# Nanobody design against a Campylobacter nucleotidyltransferase domain

The target is a nucleotidyltransferase domain-containing protein from Campylobacter.

Target sequence: MATKNEILTLLKTIKQDYQNFGLSKIGLIGSYAKGTYKENSDIDIIFDVTDELDELSKSDDKCALAYLDMMCDIKNRVELKFNKSVDVVDTGGLQPLRVRELFVKDAIYA

Starting nanobody, numbered sequentially along the chain: QVQLQESGGGLVQAGGSLRLSCAASGNIFSDILAGWYRQAPGKERELVAGISSSDSTGYADSVKGRFTISRDNAKNTVYLQMNSLKPEDTAVYYCAVIMLYNDPGIFPRLYWGQGTQVTVSS

Predicted structure:
């Protein structure tokens, strides 16, 4: 069974791989962050991006497609390593700050 | 909750055409970012076509001029029209979608299909 620390170690590598593209934070939420995960629990991954990448992913088509490819790569790498279903969510951007704060309050970042 | 189902794959002779569909169940709107990926045996996954929320498209060099991505927002469906198919196009094709919704509490989230096989014979 995958552990929180094993997942966070892979997320640190992913963060380094995409840091120059604009991946600023990546972490866990849900059952793995809370320590309540079970054998059948999904891995819930959240990430933030720089303001530059956030803007470009919505206004520049090449950047938008690279952003999609990054999210797909995160999902596929974590699923392949741990053989578990993975959700990937961008928690940055233009969301009301209060809603974002409630969503990420228990997050554990790599 | 959104689920994606790819369809339209199959066996086709070189030079032929196929149209893949990616139908979404659930609440998907025009503010999506979608792409088609493929993975051949022993190869890494490859993004072959993408479409932005403004309907701008991008293609891998290996498929430019032969493949066309499009969407029909009324049907919650993304398409890949594949023409002039080559044996090198043989792969499992996957649909990936990101919802770029601006509603409170809804963040961009990746949805990924289960794949449909495309086989191009000589």
């Amino acid at each position: 069974m995958a552990t929180k620390n094993e997942i966070l170690t892979l997320l640190k590598t992913i963060k380094q791989d995409y840091q120059n593209f604009g991946l600023s934070k990546i972490g866990l939420i849900g059952s793995y962050a809370k320590g309540t995960y079970k054998e059948n629990s999904d891995i819930d991954i959240i990430f933030d991006v720089t303001d530059e990448l956030d803007e470009l992913s919505k206004s520049d088509d090449k950047c938008a497609l690279a952003y999609l490819d990054m999210m797909c790569d995160i999902k596929n790498r974590v699923e392949l390593k741990f053989n578990k279903s993975v959700d990937v969510v961008d928690t940055g951007g233009l969301q009301p700050l209060r809603v974002r704060e409630l969503f990420v309050k228990d997050a554990i970042y790599a | 909750q959104v689920q994606l189902q790819e369809s339209g794959g199959g066996l086709v002779q070189a030079g032929g055409s196929l149209r893949l569909s990616c139908a979404a169940s659930g609440n998907i709107f025009s503010d999506i970012l979608a792409g088609w990926y493929r993975q051949a045996p022993g190869k890494e996954r490859e993004l072959v076509a993408g479409i932005s929320s403004s309907d701008s498209t991008g293609y891998a060099d290996s498929v430019k001029g032969r493949f066309t991505i499009s969407r029909d927002n009324a049907k919650n469906t993304v398409y890949l029209q594949m023409n002039s198919l080559k044996p090198e196009d043989t792969a499992v094709y996957y649909c990936a979608v990101i919802m770029l919704y601006n509603d409170p509490g809804i963040f961009p989230r990746l949805y990924w299909g289960q794949g449909t096989q495309v086989t191009v014979s000589s």

All structures and outcomes here are computed predictions, and none comes from an experiment.

## CDR contacts with the target's helices and loop

Trial 1 makes two changes to the binder, Gly58→Val in CDR2 and Leu110→Tyr in CDR3. Gly58 only grazes target Leu65. Leu110 nestles against target Met71, Cys72 and Lys75 and forms a backbone hydrogen bond with target Val88. The predicted outcome for binding is a large decline, so the starting design remains the incumbent, the best so far. The variant cannot be placed reliably on the target. Tyrosine may be too bulky for the leucine's site, though the valine could also contribute.

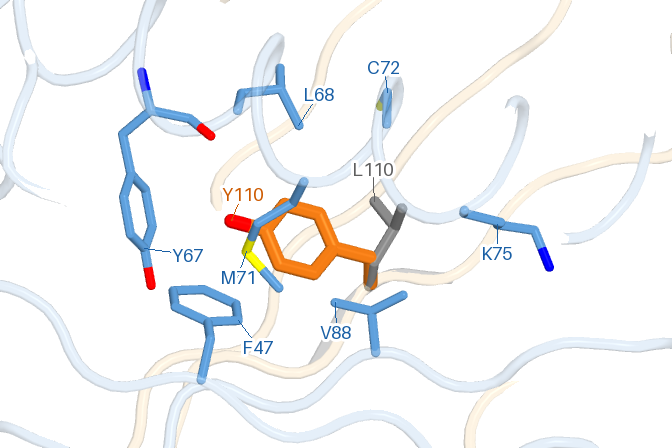
Leu110→Tyr laid onto the earlier design's pose near target Met71, Cys72, Lys75 and Val88, with the old side chain gray, the new one orange and target residues blue. These views use one predicted model apiece and draw its polar contacts as dashes; only those that persist from model to model count as bonds in the text.

Trial 2 pairs Gly50→Tyr in CDR2 with Ile106→Thr in CDR3. Gly50 lies at the edge of target Leu65, and the backbone of Ile106 hydrogen-bonds to target Gln95. With these changes, the binder is predicted to grip the target far worse. No dependable pose emerges. A ring replacing a glycine so near the target's helix may lack room, but neither change is tested alone.

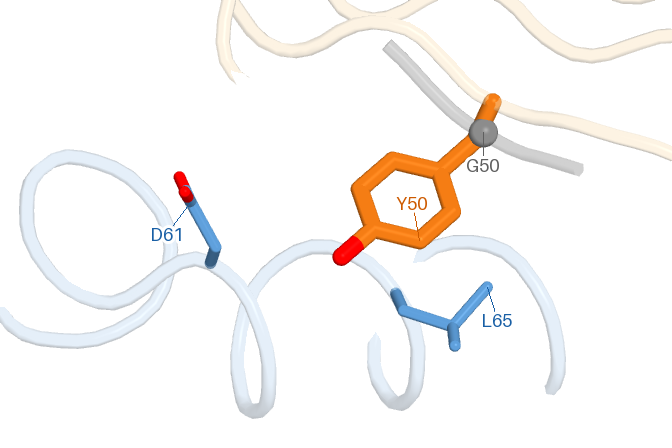
Gly50→Tyr beside target Asp61 and Leu65.

Trial 3 changes CDR3 Ile98, which rests on target Tyr67, Leu68 and Met71. As far as binding goes, Ile98→Val is predicted to be beneficial, and the variant becomes the incumbent. Valine keeps Leu68 and Met71 but leaves Tyr67, while binder Ser52 settles closer to target Asp61. Shedding a methyl group probably lets the binder sit more comfortably on this hydrophobic helical face.

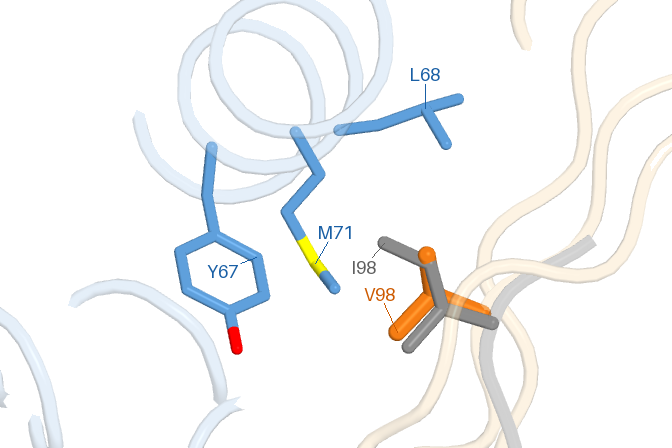
Ile98→Val with target Tyr67, Leu68 and Met71.

Trial 4 makes the change Ile32→Phe at a CDR1 position with no lasting contact with the target. This is expected to weaken the complex, and the incumbent stays. The phenylalanine finds no partner either, so the contacts do not explain the decline.

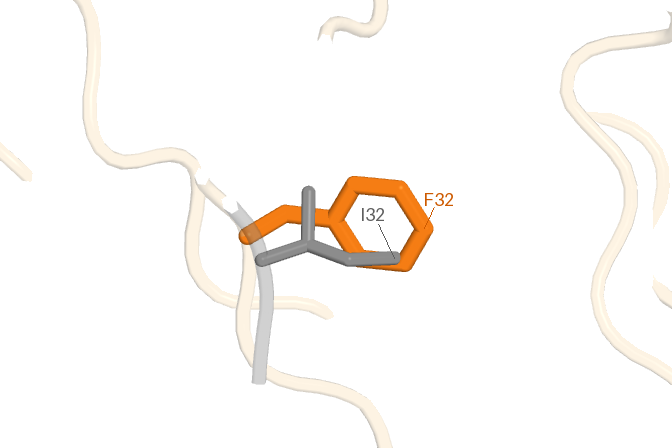
Ile32→Phe, with no target residue near enough to draw.

Trial 5 combines Ser52→Lys in CDR2 with Leu110→His. Ser52 hydrogen-bonds to target Asp61, and Leu110 occupies its site by target Met71, Cys72 and Lys75. The predicted outcome is a steep decline in binding, with no trustworthy placement of the variant. A polar ring plausibly suits the leucine's largely hydrophobic site poorly, although the long lysine may share the blame.

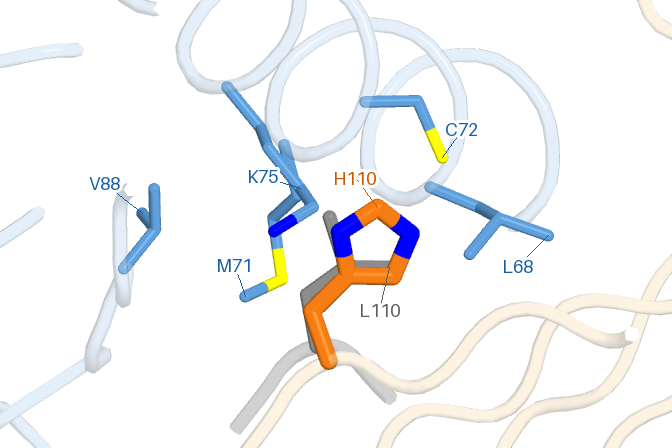
Leu110→His among target Leu68, Met71, Cys72, Lys75 and Val88.

Trial 6 introduces Gly58→Leu and, in CDR3, Pro104→Asn. Gly58 is just within reach of target Leu65, and Pro104 brushes target Gln95 and Pro96. This binder is predicted to grip the target worse and is dropped. The new leucine does lie against Leu65, but the asparagine holds no contact. Losing the proline may loosen CDR3, though the two effects cannot be separated.

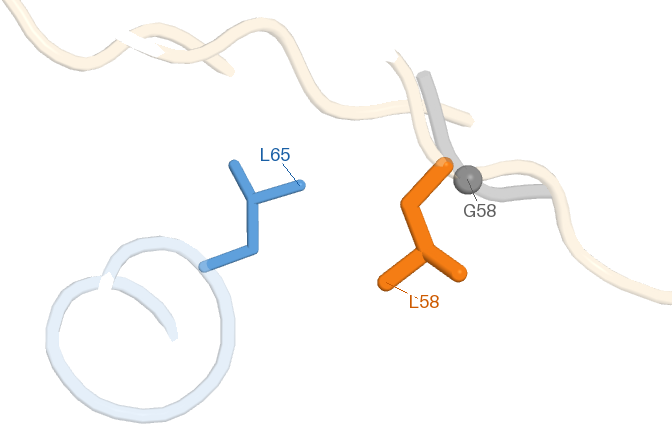
Gly58→Leu next to target Leu65.

## CDR3 along the target's strand

Trial 7 brings together Ile32→Phe and two CDR3 changes, Leu100→Ile and Pro108→Lys. Ile32 is clear of the target, and Leu100 skims target Tyr67. Pro108 sits against target Asp90, with a hydrogen bond between their backbones. For binding, the combination is predicted to be beneficial, and all three changes pass into the new incumbent.

Lys108 keeps the backbone bond, lies along target Tyr67 and forms a salt bridge with target Asp54. Binder Pro104 now meets target Val99, and the Ile106 backbone bonds to target Gly93 and Leu94. In exchange, binder Leu33 loses target Ala64, and Ser52 loses its hold on target Asp61. Phe32 and Ile100 make no regular contact. Lysine is the likeliest source of the gain, since its hydrocarbon stem suits a ring and its charged tip suits an aspartate, but no variant isolates it.

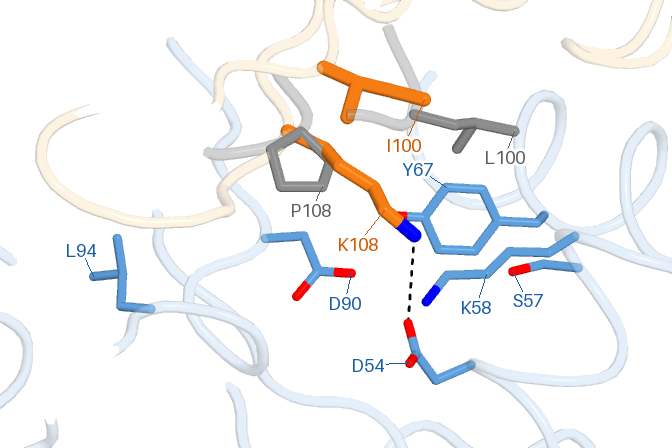
Pro108→Lys and Leu100→Ile with target Asp54, Tyr67, Asp90 and Leu94.

Trial 8 tries Ser56→Asp in CDR2, Val98→Leu and Pro104→Ser. The old residues respectively hydrogen-bond to target Asp61, touch target Met71 and touch target Val99. The set is expected to weaken the complex greatly, and the incumbent stands. No credible pose is found. Each change has a possible cost: aspartate could repel Asp61, leucine adds bulk where trimming helped, and serine removes the proline's rigidity.

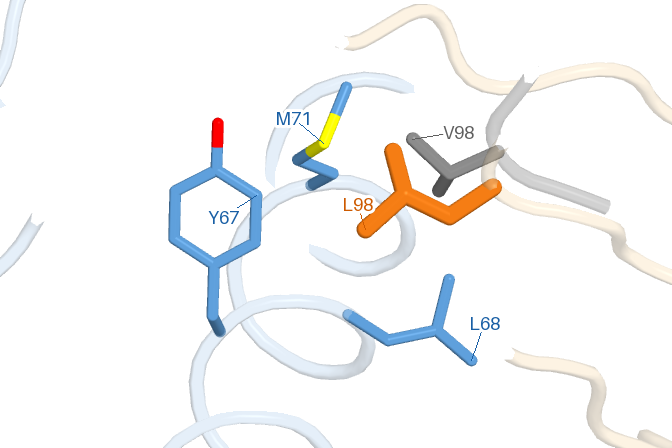
Val98→Leu with target Tyr67, Leu68 and Met71.

## CDR2 beside target Leu65

Trial 9 makes two CDR2 changes, Ser54→Met and Gly58→Ser. Binder Ser54 has no consistent partner, and Gly58 lightly touches target Leu65. The predicted outcome for binding is essentially no change, so neither is kept. Methionine grazes target Lys58, and the new serine rests on Leu65. These contacts seem too peripheral to matter.

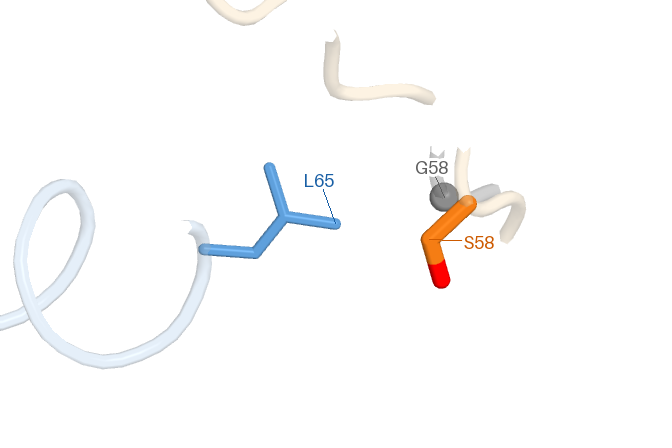
Gly58→Ser next to target Leu65.

Trial 10 tests Gly58→Lys alone, again replacing the glycine at the fringe of target Leu65. With it, the binder is predicted to grip the target about the same, and the incumbent is retained. The lysine leans on Leu65, binder Ser52 regains its bond to target Asp61, and binder Val98 regains target Leu68. Position 58 apparently has room for a long side chain, but added contacts need not improve a design.

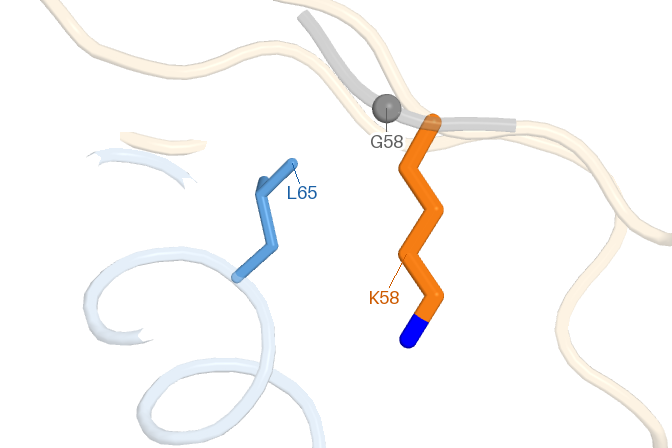
Gly58→Lys next to target Leu65.

## The central patch and the tip of CDR3

Trial 11 joins Gly35→Leu in CDR1 to Phe107→Ala in CDR3. Gly35 has marginal contact with target Leu68, while Phe107 lies across target Val89 and Leu94. The pair is predicted to be highly detrimental to binding and is discarded. The variant has no well-defined position on the target. Alanine probably leaves a hydrophobic surface uncovered, and leucine may crowd Leu68. Either could account for the result.

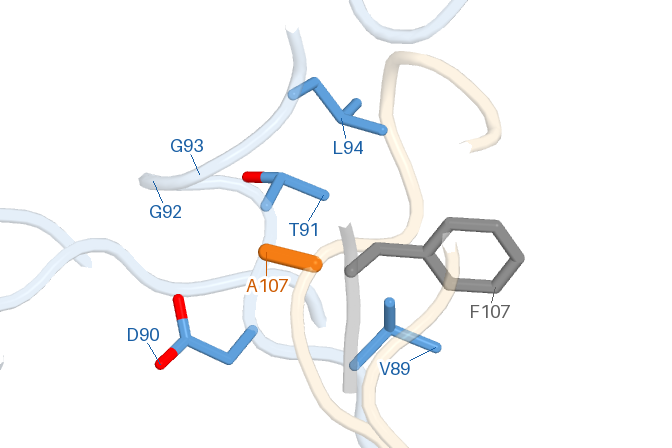
Phe107→Ala laid onto the earlier design's pose, alongside target residues Val89 through Leu94.

Trial 12 combines Gly58→Lys with Ala96→Asn and Leu110→Met in CDR3. Gly58 borders target Leu65, Ala96 just reaches target Leu68 and Cys72, and Leu110 contacts target Met71, Cys72 and Lys75. These changes are expected to weaken the complex severely. Again the pose is unresolved. Since Gly58→Lys alone is neutral, suspicion falls on the polar asparagine facing a hydrophobic patch, the loss of leucine's branched shape, or both.

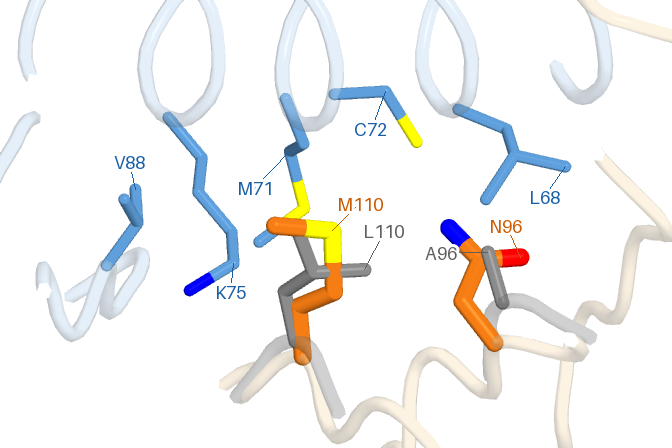
Leu110→Met and Ala96→Asn with target Leu68, Met71, Cys72, Lys75 and Val88.

Trial 13 makes the changes Phe29→Gly in CDR1 and Gly105→Val in CDR3. Phe29 does not engage the target, and Gly105 passes close to target Leu94 and Gln95. The predicted outcome is a decline in binding, so the incumbent stays. Valine touches target Leu94, Gln95 and Val99, and binder Leu33 and Ser52 recover target Ala64 and Asp61. However, Pro104 loses target Val99, and Ile106 loses its backbone bond to target Gly93. The valine may displace the loop tip, or removing Phe29 may unsettle CDR1.

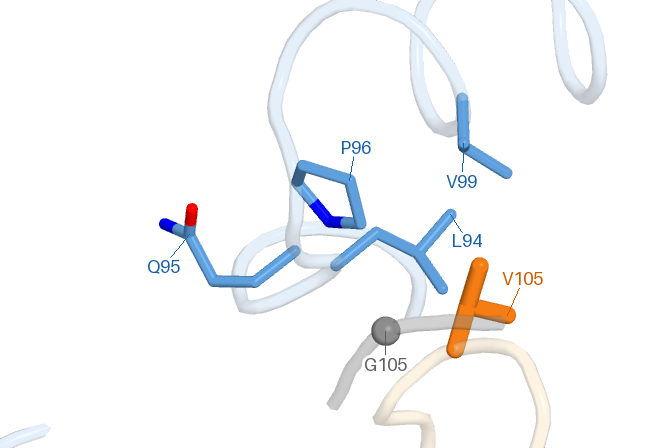
Gly105→Val with target Leu94, Gln95, Pro96 and Val99.

## The helical face from target Ser57 to Cys72

Trial 14 changes binder Ser52, which in the incumbent only brushes target Asp61 and Ala64. With Ser52→Tyr, the binder is predicted to grip the target much worse, and the change is not kept. The ring lies against target Lys58 and Ala64 and forms no hydrogen bond with Asp61. Its bulk probably interferes with the close approach of CDR2 to the helix.

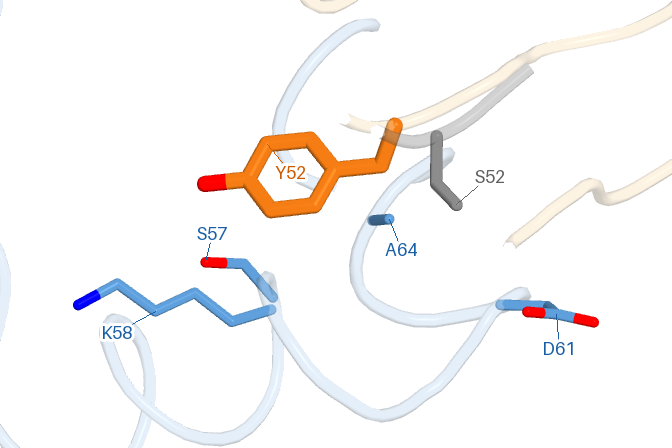
Ser52→Tyr with target Ser57, Lys58, Asp61 and Ala64.

Trial 15 tries Ala34→Asn in CDR1, Ala96→Ile and Ile106→Thr. Both alanines lightly touch target Leu68, and Ala96 also reaches target Cys72. Ile106 rests on target Gly93 and makes backbone bonds to it and Leu94. As far as binding goes, the set is predicted to be detrimental, and it is dropped.

Threonine preserves the isoleucine's contacts, and asparagine still only grazes Leu68. Ile96 presses on Leu68 and Cys72, while binder Phe32 reaches target Ser57, Lys58 and Tyr67. These contacts offer no clear explanation, though crowding at position 96 or a poorly accommodated Asn34 is possible.

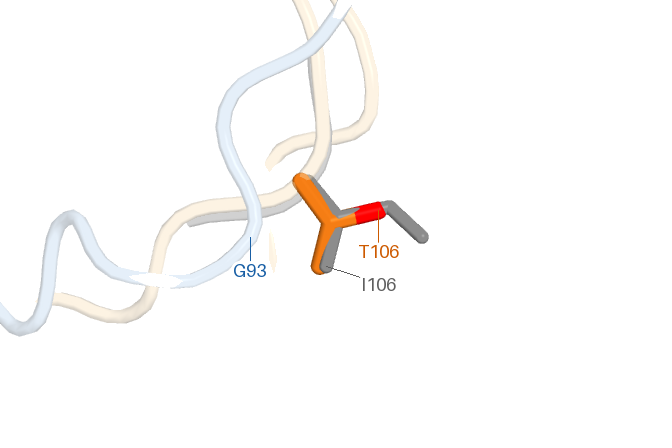
Ile106→Thr beside target Gly93.

Trial 16 pairs Asp31→Ile in CDR1 with Ser56→Gly. Asp31 has no regular target partner, whereas Ser56 sits against target Asp61 and hydrogen-bonds to it. The pair is expected to strengthen the complex, and both changes enter the new incumbent. Ile31 stays off the target, and Gly56 only skims Asp61. Yet binder Phe32 now meets target Lys58 and Tyr67, and Leu33 regains target Ala64. Removing either the negative charge or the serine side chain may let CDR1 settle onto the helix.

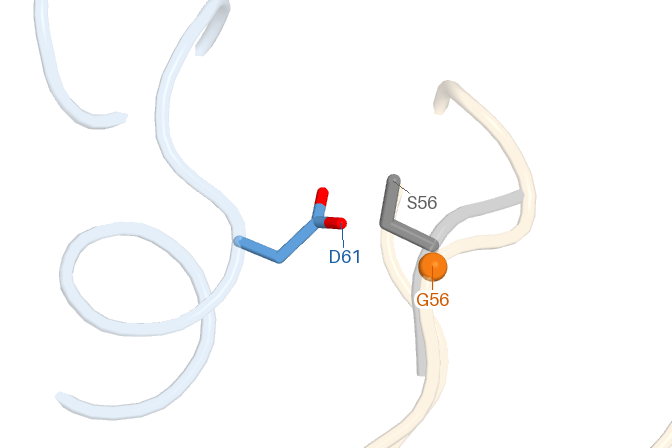
Ser56→Gly beside target Asp61.

Trial 17 combines Ser52→Lys with Ala96→Leu. In this incumbent, Ser52 hydrogen-bonds to target Asp61, and Ala96 is at the edge of target Cys72. The predicted outcome for binding is a decline, and neither change is kept.

Lys52 forms a salt bridge with Asp61, touches target Ala64 and bonds to the backbone of target Lys58. Leu96 contacts target Leu68 and Cys72. Binder Leu47 also gains target Leu65 and Leu68, and Lys108 adds a salt bridge to target Asp90. However, binder Leu33 loses Leu68, and framework Tyr37 loses its hydrogen bond to target Asp69. The larger side chains seem to shift the binder at the expense of its central contacts.

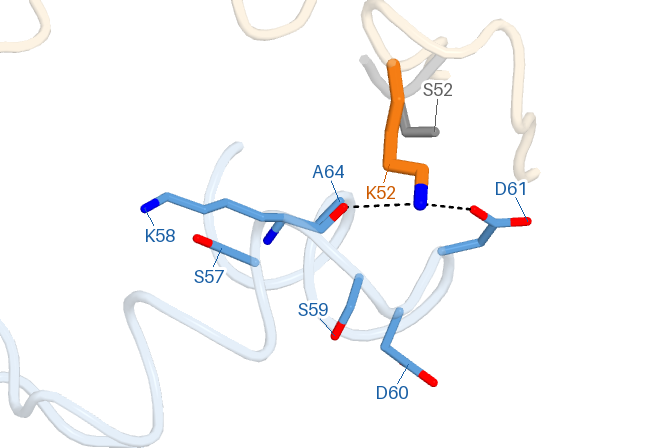
Ser52→Lys with target Ser57, Lys58, Asp61 and Ala64.

Trial 18 makes the change Ile51→Met at a CDR2 position in faint contact with target Leu65. The binder is predicted to grip the target about the same, so the incumbent stays. Methionine's contact is equally faint, suggesting that this side chain contributes little to the interface.

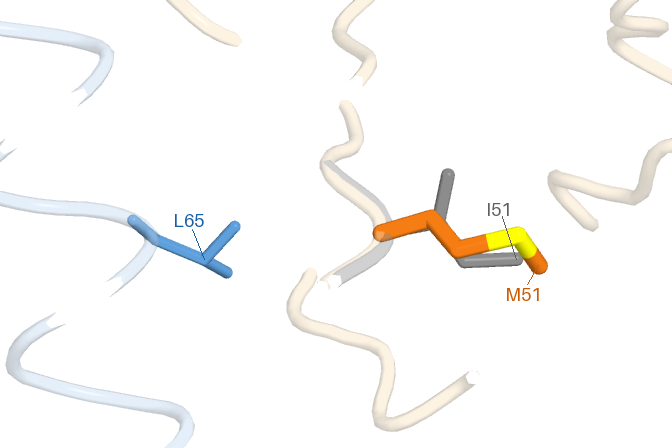
Ile51→Met near target Leu65.

## The resulting design

The best design is the one from trial 16, carrying Asp31→Ile, Ile32→Phe, Ser56→Gly, Ile98→Val, Leu100→Ile and Pro108→Lys. It is predicted to bind far better than the starting nanobody, and its interface is modelled with confidence.

Its sequence: QVQLQESGGGLVQAGGSLRLSCAASGNIFSIFLAGWYRQAPGKERELVAGISSSDGTGYADSVKGRFTISRDNAKNTVYLQMNSLKPEDTAVYYCAVVMIYNDPGIFKRLYWGQGTQVTVSS

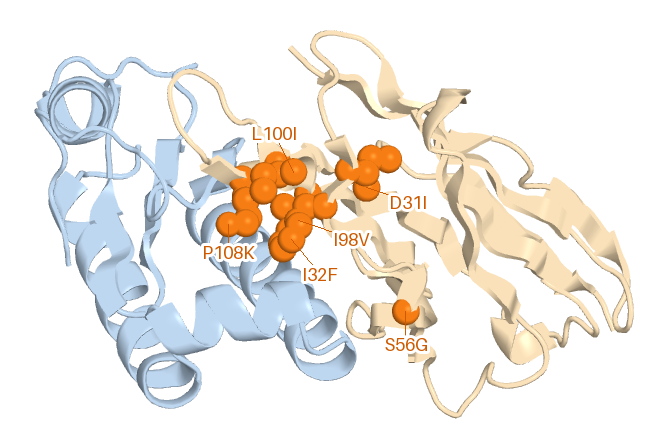
The whole final complex, with the target pale blue, the binder pale orange and side chains that differ from the start as orange spheres.

## What this target wants from a binder

The predictions favor a CDR3 that runs along the target's strand, with backbone bonds from binder Lys108 to target Asp90 and from Leu110 to Val88. Positive side chains suit the nearby acids: Lys108 pairs with target Asp54, and Arg109 with Asp87. At the loop tip, binder Phe107 covers target Val89 and Leu94, Pro104 meets Val99, and the Ile106 backbone bonds to Leu94.

On the helices, the predictions favor closely fitting hydrophobic residues. Binder Val98 meets target Met71, Leu33 covers Ala64, Tyr67 and Leu68, and Leu110 and Trp112 lie against Cys72 and Lys75. Phe32 joins this surface in the best design, although it is unfavorable when introduced alone. Small polar residues suit target Asp61, which accepts hydrogen bonds from binder Ser52 and Ser54. Framework Tyr37 and Arg45 bond to target Asp69 and Asn76.

The predictions argue against bulk at binder position 52. Every variant that replaces Leu110, Phe107 or Pro104, or enlarges Gly35, Gly50 or Ala96, also fares worse, though always alongside other changes. Extra contact with target Leu65 brings no predicted gain. The favored designs keep these small residues small and preserve the CDR3 backbone pairing.